# Design review: a nanobody against a bacterial nucleotidyltransferase domain-containing protein

This site on a bacterial nucleotidyltransferase domain-containing protein asks a binder to handle two kinds of chemistry at once. Its helices, strands and loops present hydrophobic side chains among acidic and basic ones, so a nanobody must cover nonpolar surface without burying charges that have no partner.

Target sequence: MIDKKDILKIKEQIASQFPAQKIILFGSQATGKADNRSDVDLLVISPIKGKRRNLMVEMNRALDSLNYAFDIVILTLEEFEVDRVIPGTIARYASQEGRVIYECP

Starting nanobody: EVQLVESGGGLVQAGGSLRLFCAASGFTFSNARMSWLRQAPGKRREWVALISPSGSTEYADSVKDRFTISRDNAKNTVSLQMNSLKPEDTAIYFCARFTRYGGHKGGLQNAYWGQGTQVTVSS

The two are predicted to dock like this:
Amino acid sequence: MIDKKDILKIKEQIASQFPAQKIILFGSQATGKADNRSDVDLLVISPIKGKRRNLMVEMNRALDSLNYAFDIVILTLEEFEVDRVIPGTIARYASQEGRVIYECP
Amino acid sequence: EVQLVESGGGLVQAGGSLRLFCAASGFTFSNARMSWLRQAPGKRREWVALISPSGSTEYADSVKDRFTISRDNAKNTVSLQMNSLKPEDTAIYFCARFTRYGGHKGGLQNAYWGQGTQVTVSS
């Protein structure tokens, strides 16, 4: 399970370097079913300038100091709002079972 | 290259029916979950219906019991039968497929929209 100090570091690293609007922790870390080998699943809602893949790589690099394997999903606000009501989407799973760890004021 | 081409739109009187078609290419259609979305003037796109590879369906509350989504895996097509149409159904209708985002096993994202097909329901 990821602890509170590491959650704070995730939000600090992402919010300080990227125009993130919201960060949602989801998957096994959010449901309490994580073990020592569980990935940390993050949904980051952010504007995307340029290629989405490049932004994903940059965000992963910002978290390199933490000893976790991060799976980062980036959606724009429009993508999130369209998908969050649709069964089987990442946006819906994160909305229903996820934990918001950062939201831009 | 993934392509989704919508057709079948037009002008119809309230209470009438239309059938929309989506021709799909560039991916393994029989394994794909497909959906219809719509966008009315000045509004955000909204989900209308989805159909799984096995034929299971889900609908938005606003269209439930009036619209029927179906698929033909032999022809790589998705259809939307729209009955009892209302002026509120006026929109551009888009076909979409779900794709798996990154390495997430349980997560899907709608992707790859065509130009859409206009449906106009007059009162």

All structures and binding effects here come from computation, not from experiment. Numbering runs sequentially along each chain and follows no antibody scheme.

In the starting model, binder residues R33, W47, L50, E58, F98 and L108 surround the target's I86–T89 loop. In CDR3, binder Y101 and H104 rest on target V73, Q109 meets target L75, and N110 hydrogen-bonds to target D83. Each variant is built on, and compared with, the current lead, meaning the best design so far.

## CDR3 facing target I90 and D83

On this prediction, the binder replacement Y101V would make binding stronger. The tyrosine lies against target R52, V73 and I90 and hydrogen-bonds to the I74 backbone, whereas valine keeps only I90. Lost contacts do not explain a gain, though a smaller aliphatic side chain may let CDR3 settle more comfortably. Y101V is carried forward.

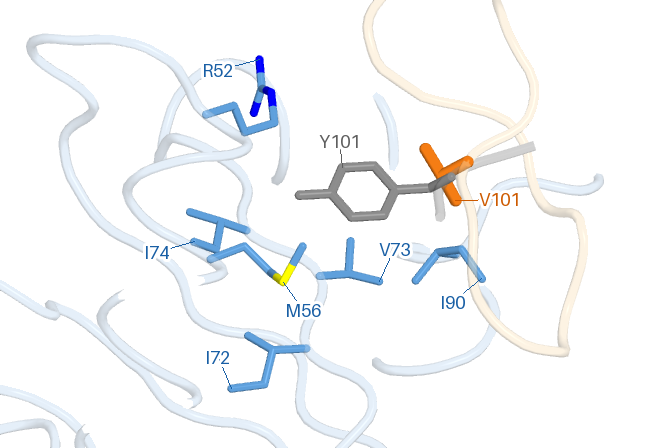
Y101V near target R52, V73, I74 and I90, with the old side chain gray, the new one orange and target residues blue. Each close-up shows one of several predicted models, with close polar atoms joined by dashes; the text counts only contacts that most of the models share.

The modelled interaction between the target and the N110Q variant is essentially unaffected. In the current lead, N110 no longer has a stable partner. Glutamine hydrogen-bonds to target D83 through backbone and side chain, and binder R33 regains its bond to the target P87 backbone. The cost of ordering a longer side chain may offset these bonds, and N110 stays.

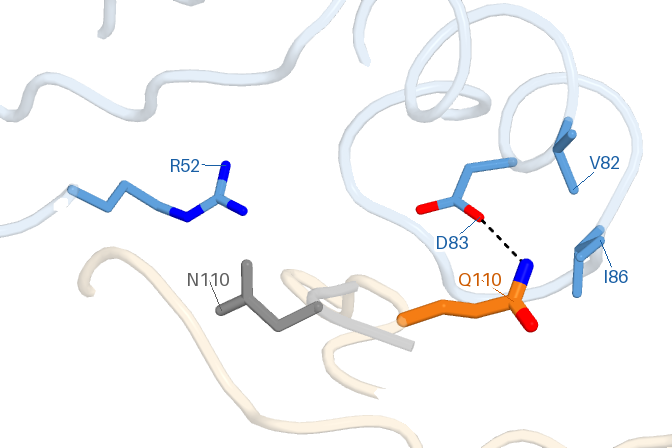
N110Q beside target V82, D83 and I86.

For V101I, the model expects binding to hold. Isoleucine's extra carbon adds contact with target V73 while preserving that with I90. Either branched aliphatic residue seems to suit this patch, and valine remains.

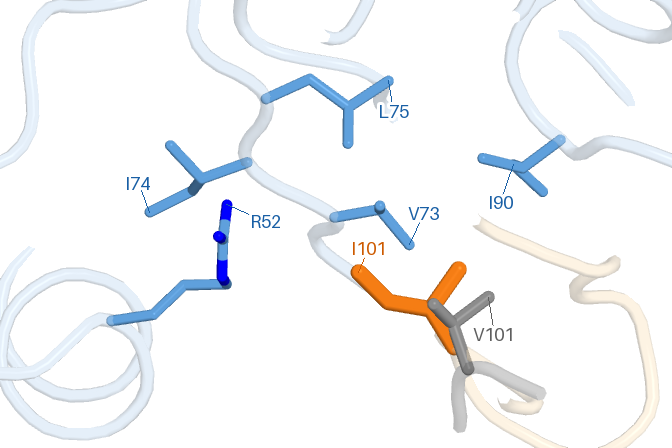
V101I with target V73, L75 and I90.

## Around the target's I86–T89 loop

For the variant combining F98R, G107Y, L108F and Q109Y in CDR3, the predicted strength of binding shrinks sharply. In the current lead, F98 covers target I86, G107 grazes G88–I90, L108 lies along G88 and T89, and Q109 meets L75. The variant cannot be placed reliably, so its contacts are unknown and this result alone implicates no single replacement. All four are dropped.

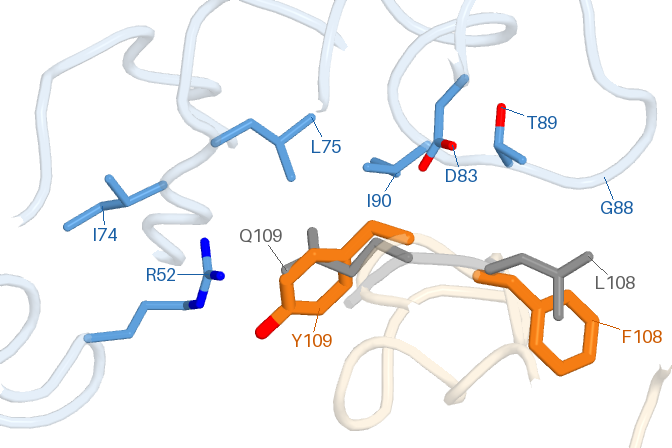
L108F and Q109Y near target R52, L75, G88 and T89.

With G107T in place, the target is predicted to be engaged about as well as by the current lead. Threonine leans on target I90, which glycine only brushes, and binder R33 again bonds to the target P87 backbone. There appears to be room for a side chain here, but threonine brings no clear benefit and is not kept.

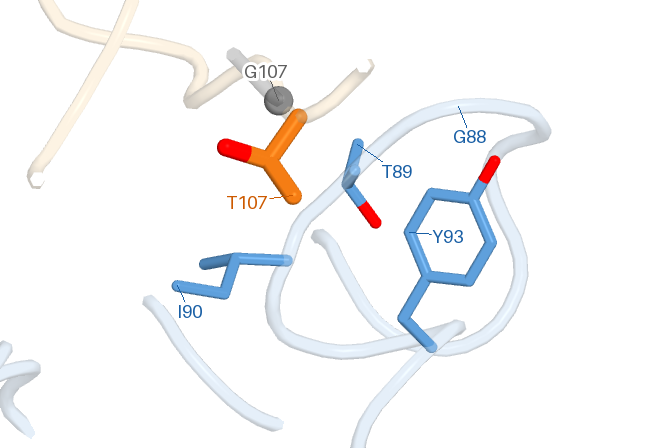
G107T beside target G88, T89, I90 and Y93.

On this prediction, F98R alone would make binding far weaker. Phenylalanine offers target I86 a flat nonpolar face, while the arginine variant has no dependable binding geometry. Burying a charge against hydrophobic surface is a plausible cause, and this replacement could by itself account for the loss in the earlier combination. F98 stays.

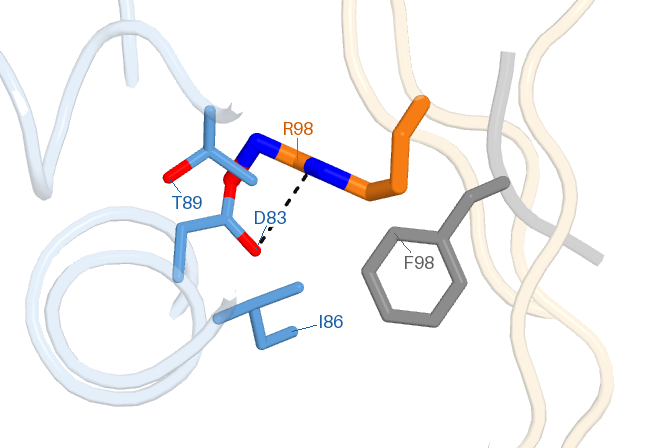
F98R with target D83, I86 and T89.

## CDR3 along the target's helices

The computed interaction between the target and the N110Y variant suffers. Where asparagine has no lasting contact, tyrosine hydrogen-bonds to target R52 and lies against R52 and L75. These additions do not explain the loss, although the bulky ring may shift CDR3 unfavorably. The replacement is set aside.

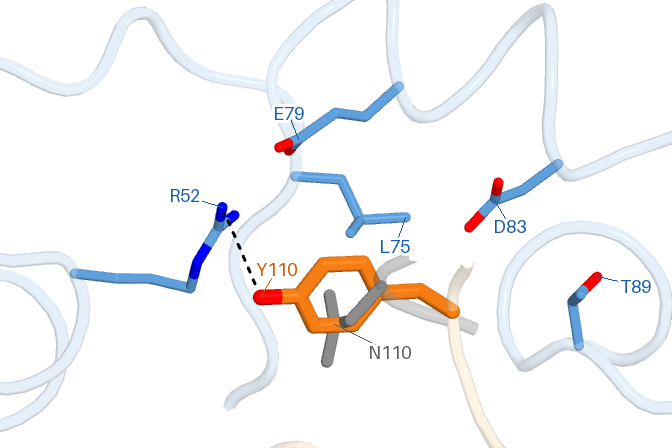
N110Y near target R52, L75 and D83, with the old binder laid onto the new pose.

For G107E, the model expects binding to fall steeply. Glycine sits lightly against target G88, T89 and I90, and with glutamate no trustworthy complex emerges. Since threonine is tolerated, the likely difficulty is a carboxylate beside nonpolar I90 and the loop's backbone carbonyls. The current lead is unchanged.

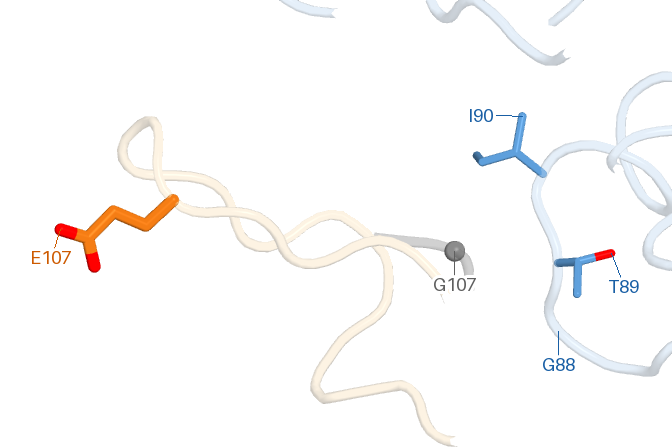
G107E beside target G88, T89 and I90, with the variant laid onto the earlier design's pose.

For the variant carrying F98S, K105F, G107H and N110W, the expected strength of binding shrinks greatly. Of the original residues, only F98 has a firm contact, with target I86; K105 merely skims target F26, G27, D41 and I90. The variant's placement is too uncertain to interpret. Losing the F98 ring is a reasonable suspect, but serine is not tested alone, and the whole set is discarded.

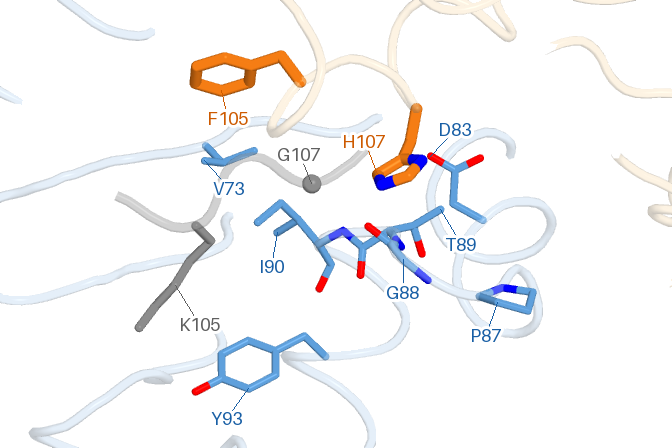
K105F and G107H near target V73, G88, I90 and Y93, with the variant laid onto the earlier design's pose.

With L108F in place, the modelled nanobody engages the target about as well as the current lead does. Leucine touches target G88 and T89 and pairs backbone to backbone with G88. Phenylalanine still touches G88, but the backbone bond goes to I90. This position may work mainly through its main chain, and leucine is retained.

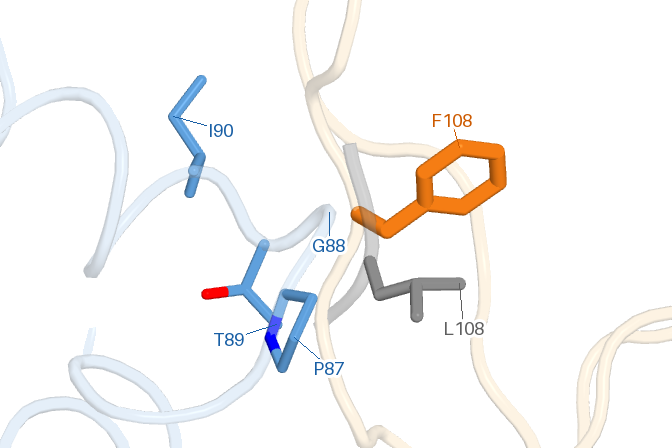
L108F along target P87, G88, T89 and I90.

On this prediction, N110T would make binding stronger. Unlike the unpartnered asparagine, threonine hydrogen-bonds to target D83 through both backbone and side chain. Glutamine makes such bonds without a gain, so the advantage may lie in presenting a hydroxyl from a short, less flexible side chain. N110T joins Y101V in the current lead.

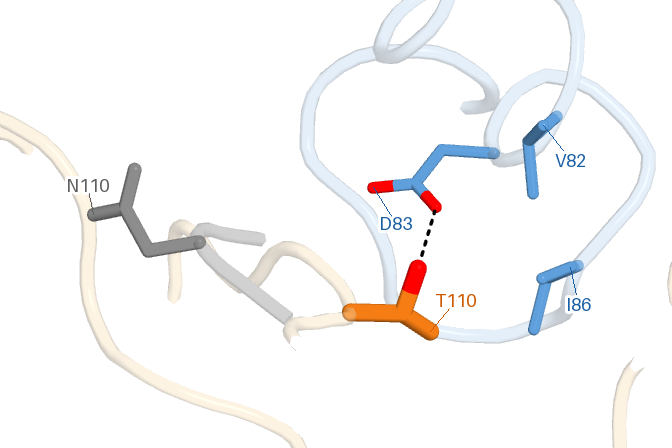
N110T beside target V82, D83 and I86, with the old binder laid onto the new pose.

## Contacts with target P87 and D83

The predicted interaction between the target and the R33V variant suffers. This CDR1 arginine hydrogen-bonds to the backbone of target P87, whereas valine is short, has no side-chain donor and makes no persistent contact. Binder L108 gains contacts with target G88 and T89, apparently too little to compensate. R33 stays.

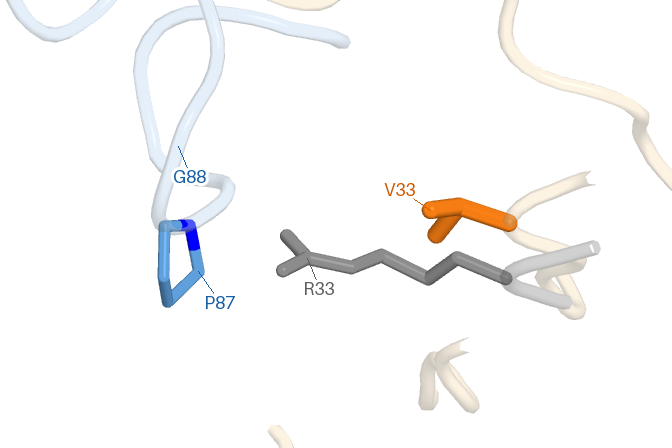
R33V near target P87 and G88.

For T110M, the model expects binding to fall. Methionine gives up the hydrogen bonds to target D83 and only grazes D83 and I86. Binder L37 also loses target V82, although L108 gains contacts with the target loop. A long nonpolar chain seems a poor partner for the carboxylate, and threonine is kept.

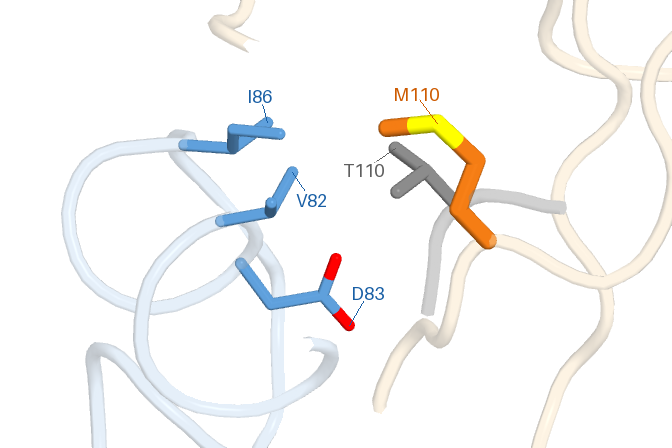
T110M with target V82, D83 and I86.

For the framework variant L50M, the computed strength of binding shrinks. Both side chains rest on target P87, but with methionine, binder E58 loses its contact with that proline while L108 gains contacts with target G88. Branched leucine may better support the packing around P87, and it remains.

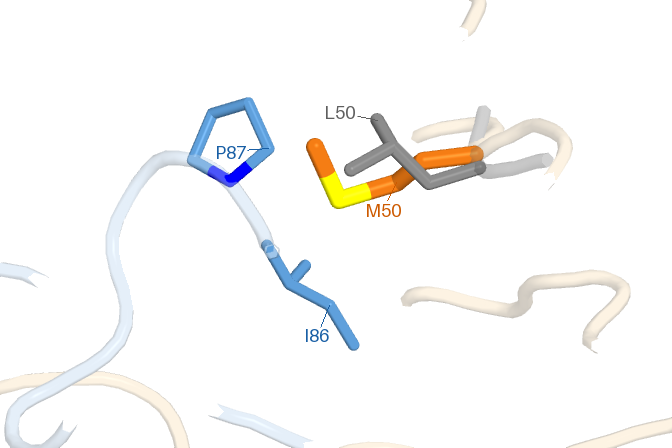
L50M beside target I86 and P87.

## The middle of CDR3 and the periphery

With G102K, G106Q, G107L and Q109W in place, the target is predicted to be engaged better than by the current lead. L107 lies against target I90 and Y93, where glycine scarcely reaches I90. W109 gives up glutamine's hydrogen bond to target E79 but spreads over R52, L75 and E79. K102 and Q106 only brush target D71 and G88, respectively, while binder H104 gains contact with target D41 and D71, including a hydrogen bond to D71. Broader hydrophobic coverage is a plausible explanation, but no replacement is isolated. All four are carried forward.

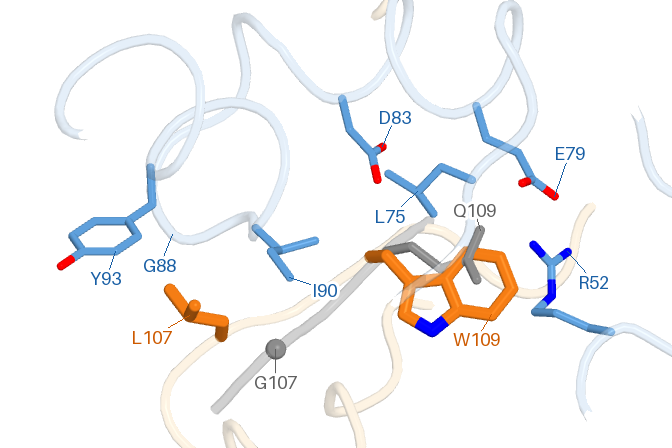
Q109W and G107L with target R52, L75, E79, I90 and Y93.

On this prediction, H104F would make binding much weaker. Histidine nestles against target F26, D41 and D71 and hydrogen-bonds to D71; with phenylalanine, the model finds no reliable arrangement. A ring unable to donate a hydrogen bond is probably ill suited to this acidic spot. H104 stays.

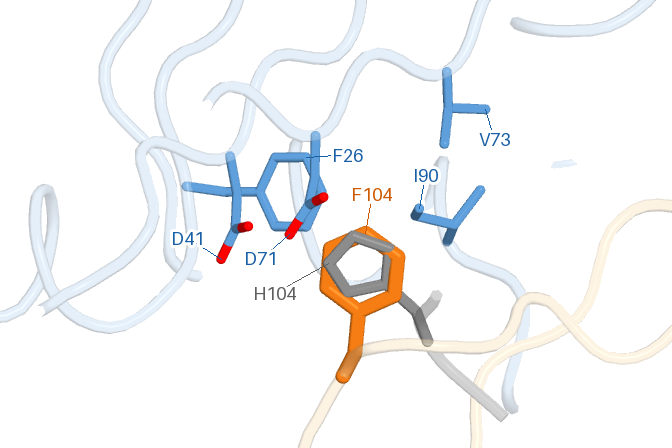
H104F near target F26, D41 and D71.

The modelled interaction between the target and the N31D variant benefits. Neither residue at this CDR1 position has a sustained contact with the target, so contacts do not explain the gain. Longer-range electrostatics or an effect on loop shape is possible. N31D is kept.

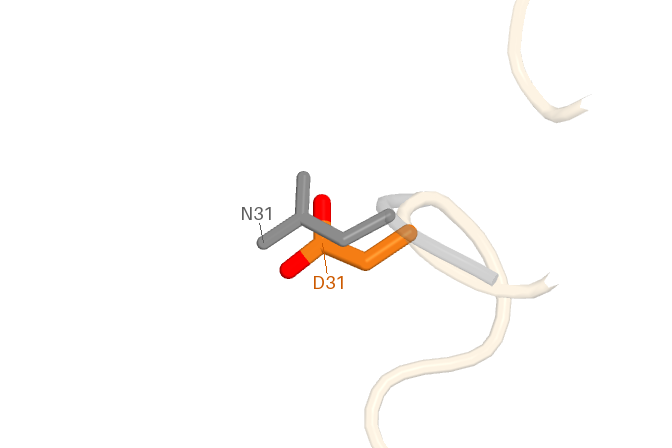
N31D, with no target residue close enough to be drawn.

## The interface as a whole

The best design carries N31D, Y101V, G102K, G106Q, G107L, Q109W and N110T. It is predicted to bind far better than the starting nanobody, and its interface is modelled with confidence.

Final nanobody: EVQLVESGGGLVQAGGSLRLFCAASGFTFSDARMSWLRQAPGKRREWVALISPSGSTEYADSVKDRFTISRDNAKNTVSLQMNSLKPEDTAIYFCARFTRVKGHKQLLWTAYWGQGTQVTVSS

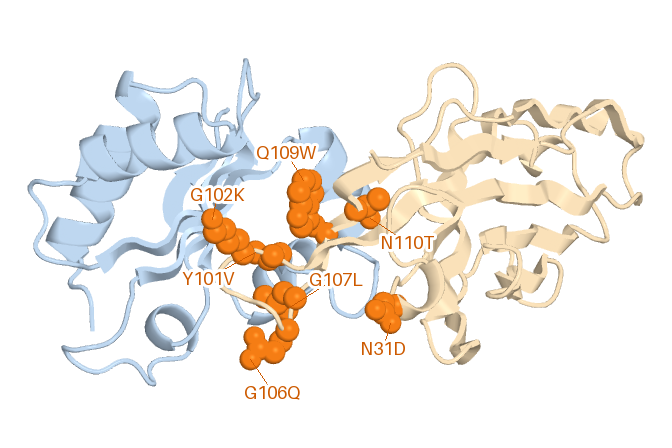
The final complex, with the target pale blue, the binder pale orange and side chains that differ from the start as orange spheres.

Around the target's I86–T89 loop, the predictions favor an aromatic residue at binder position 98, an arginine at 33 that reaches the P87 backbone, and leucine over methionine at 50. Binder position 108 supplies backbone hydrogen bonds and accepts leucine or phenylalanine.

On the target's V73 and I90 patch, they favor valine or isoleucine at binder position 101. Binder L107, against target I90 and Y93, and W109, across target R52, L75 and E79, extend this coverage, though they are supported only as part of a group. The target's aspartates appear to want compact hydrogen-bond donors: binder H104 for D71 and T110 for D83. Binder D31 is favored for unclear reasons, while K102 ends up near the like charge of target R53 and deserves caution.

The predictions argue against arginine at binder position 98, glutamate at 107, phenylalanine at 104, valine at 33, and tyrosine or methionine at 110. Overall, they favor side chains matched to the local shape and polarity over those that simply add contacts.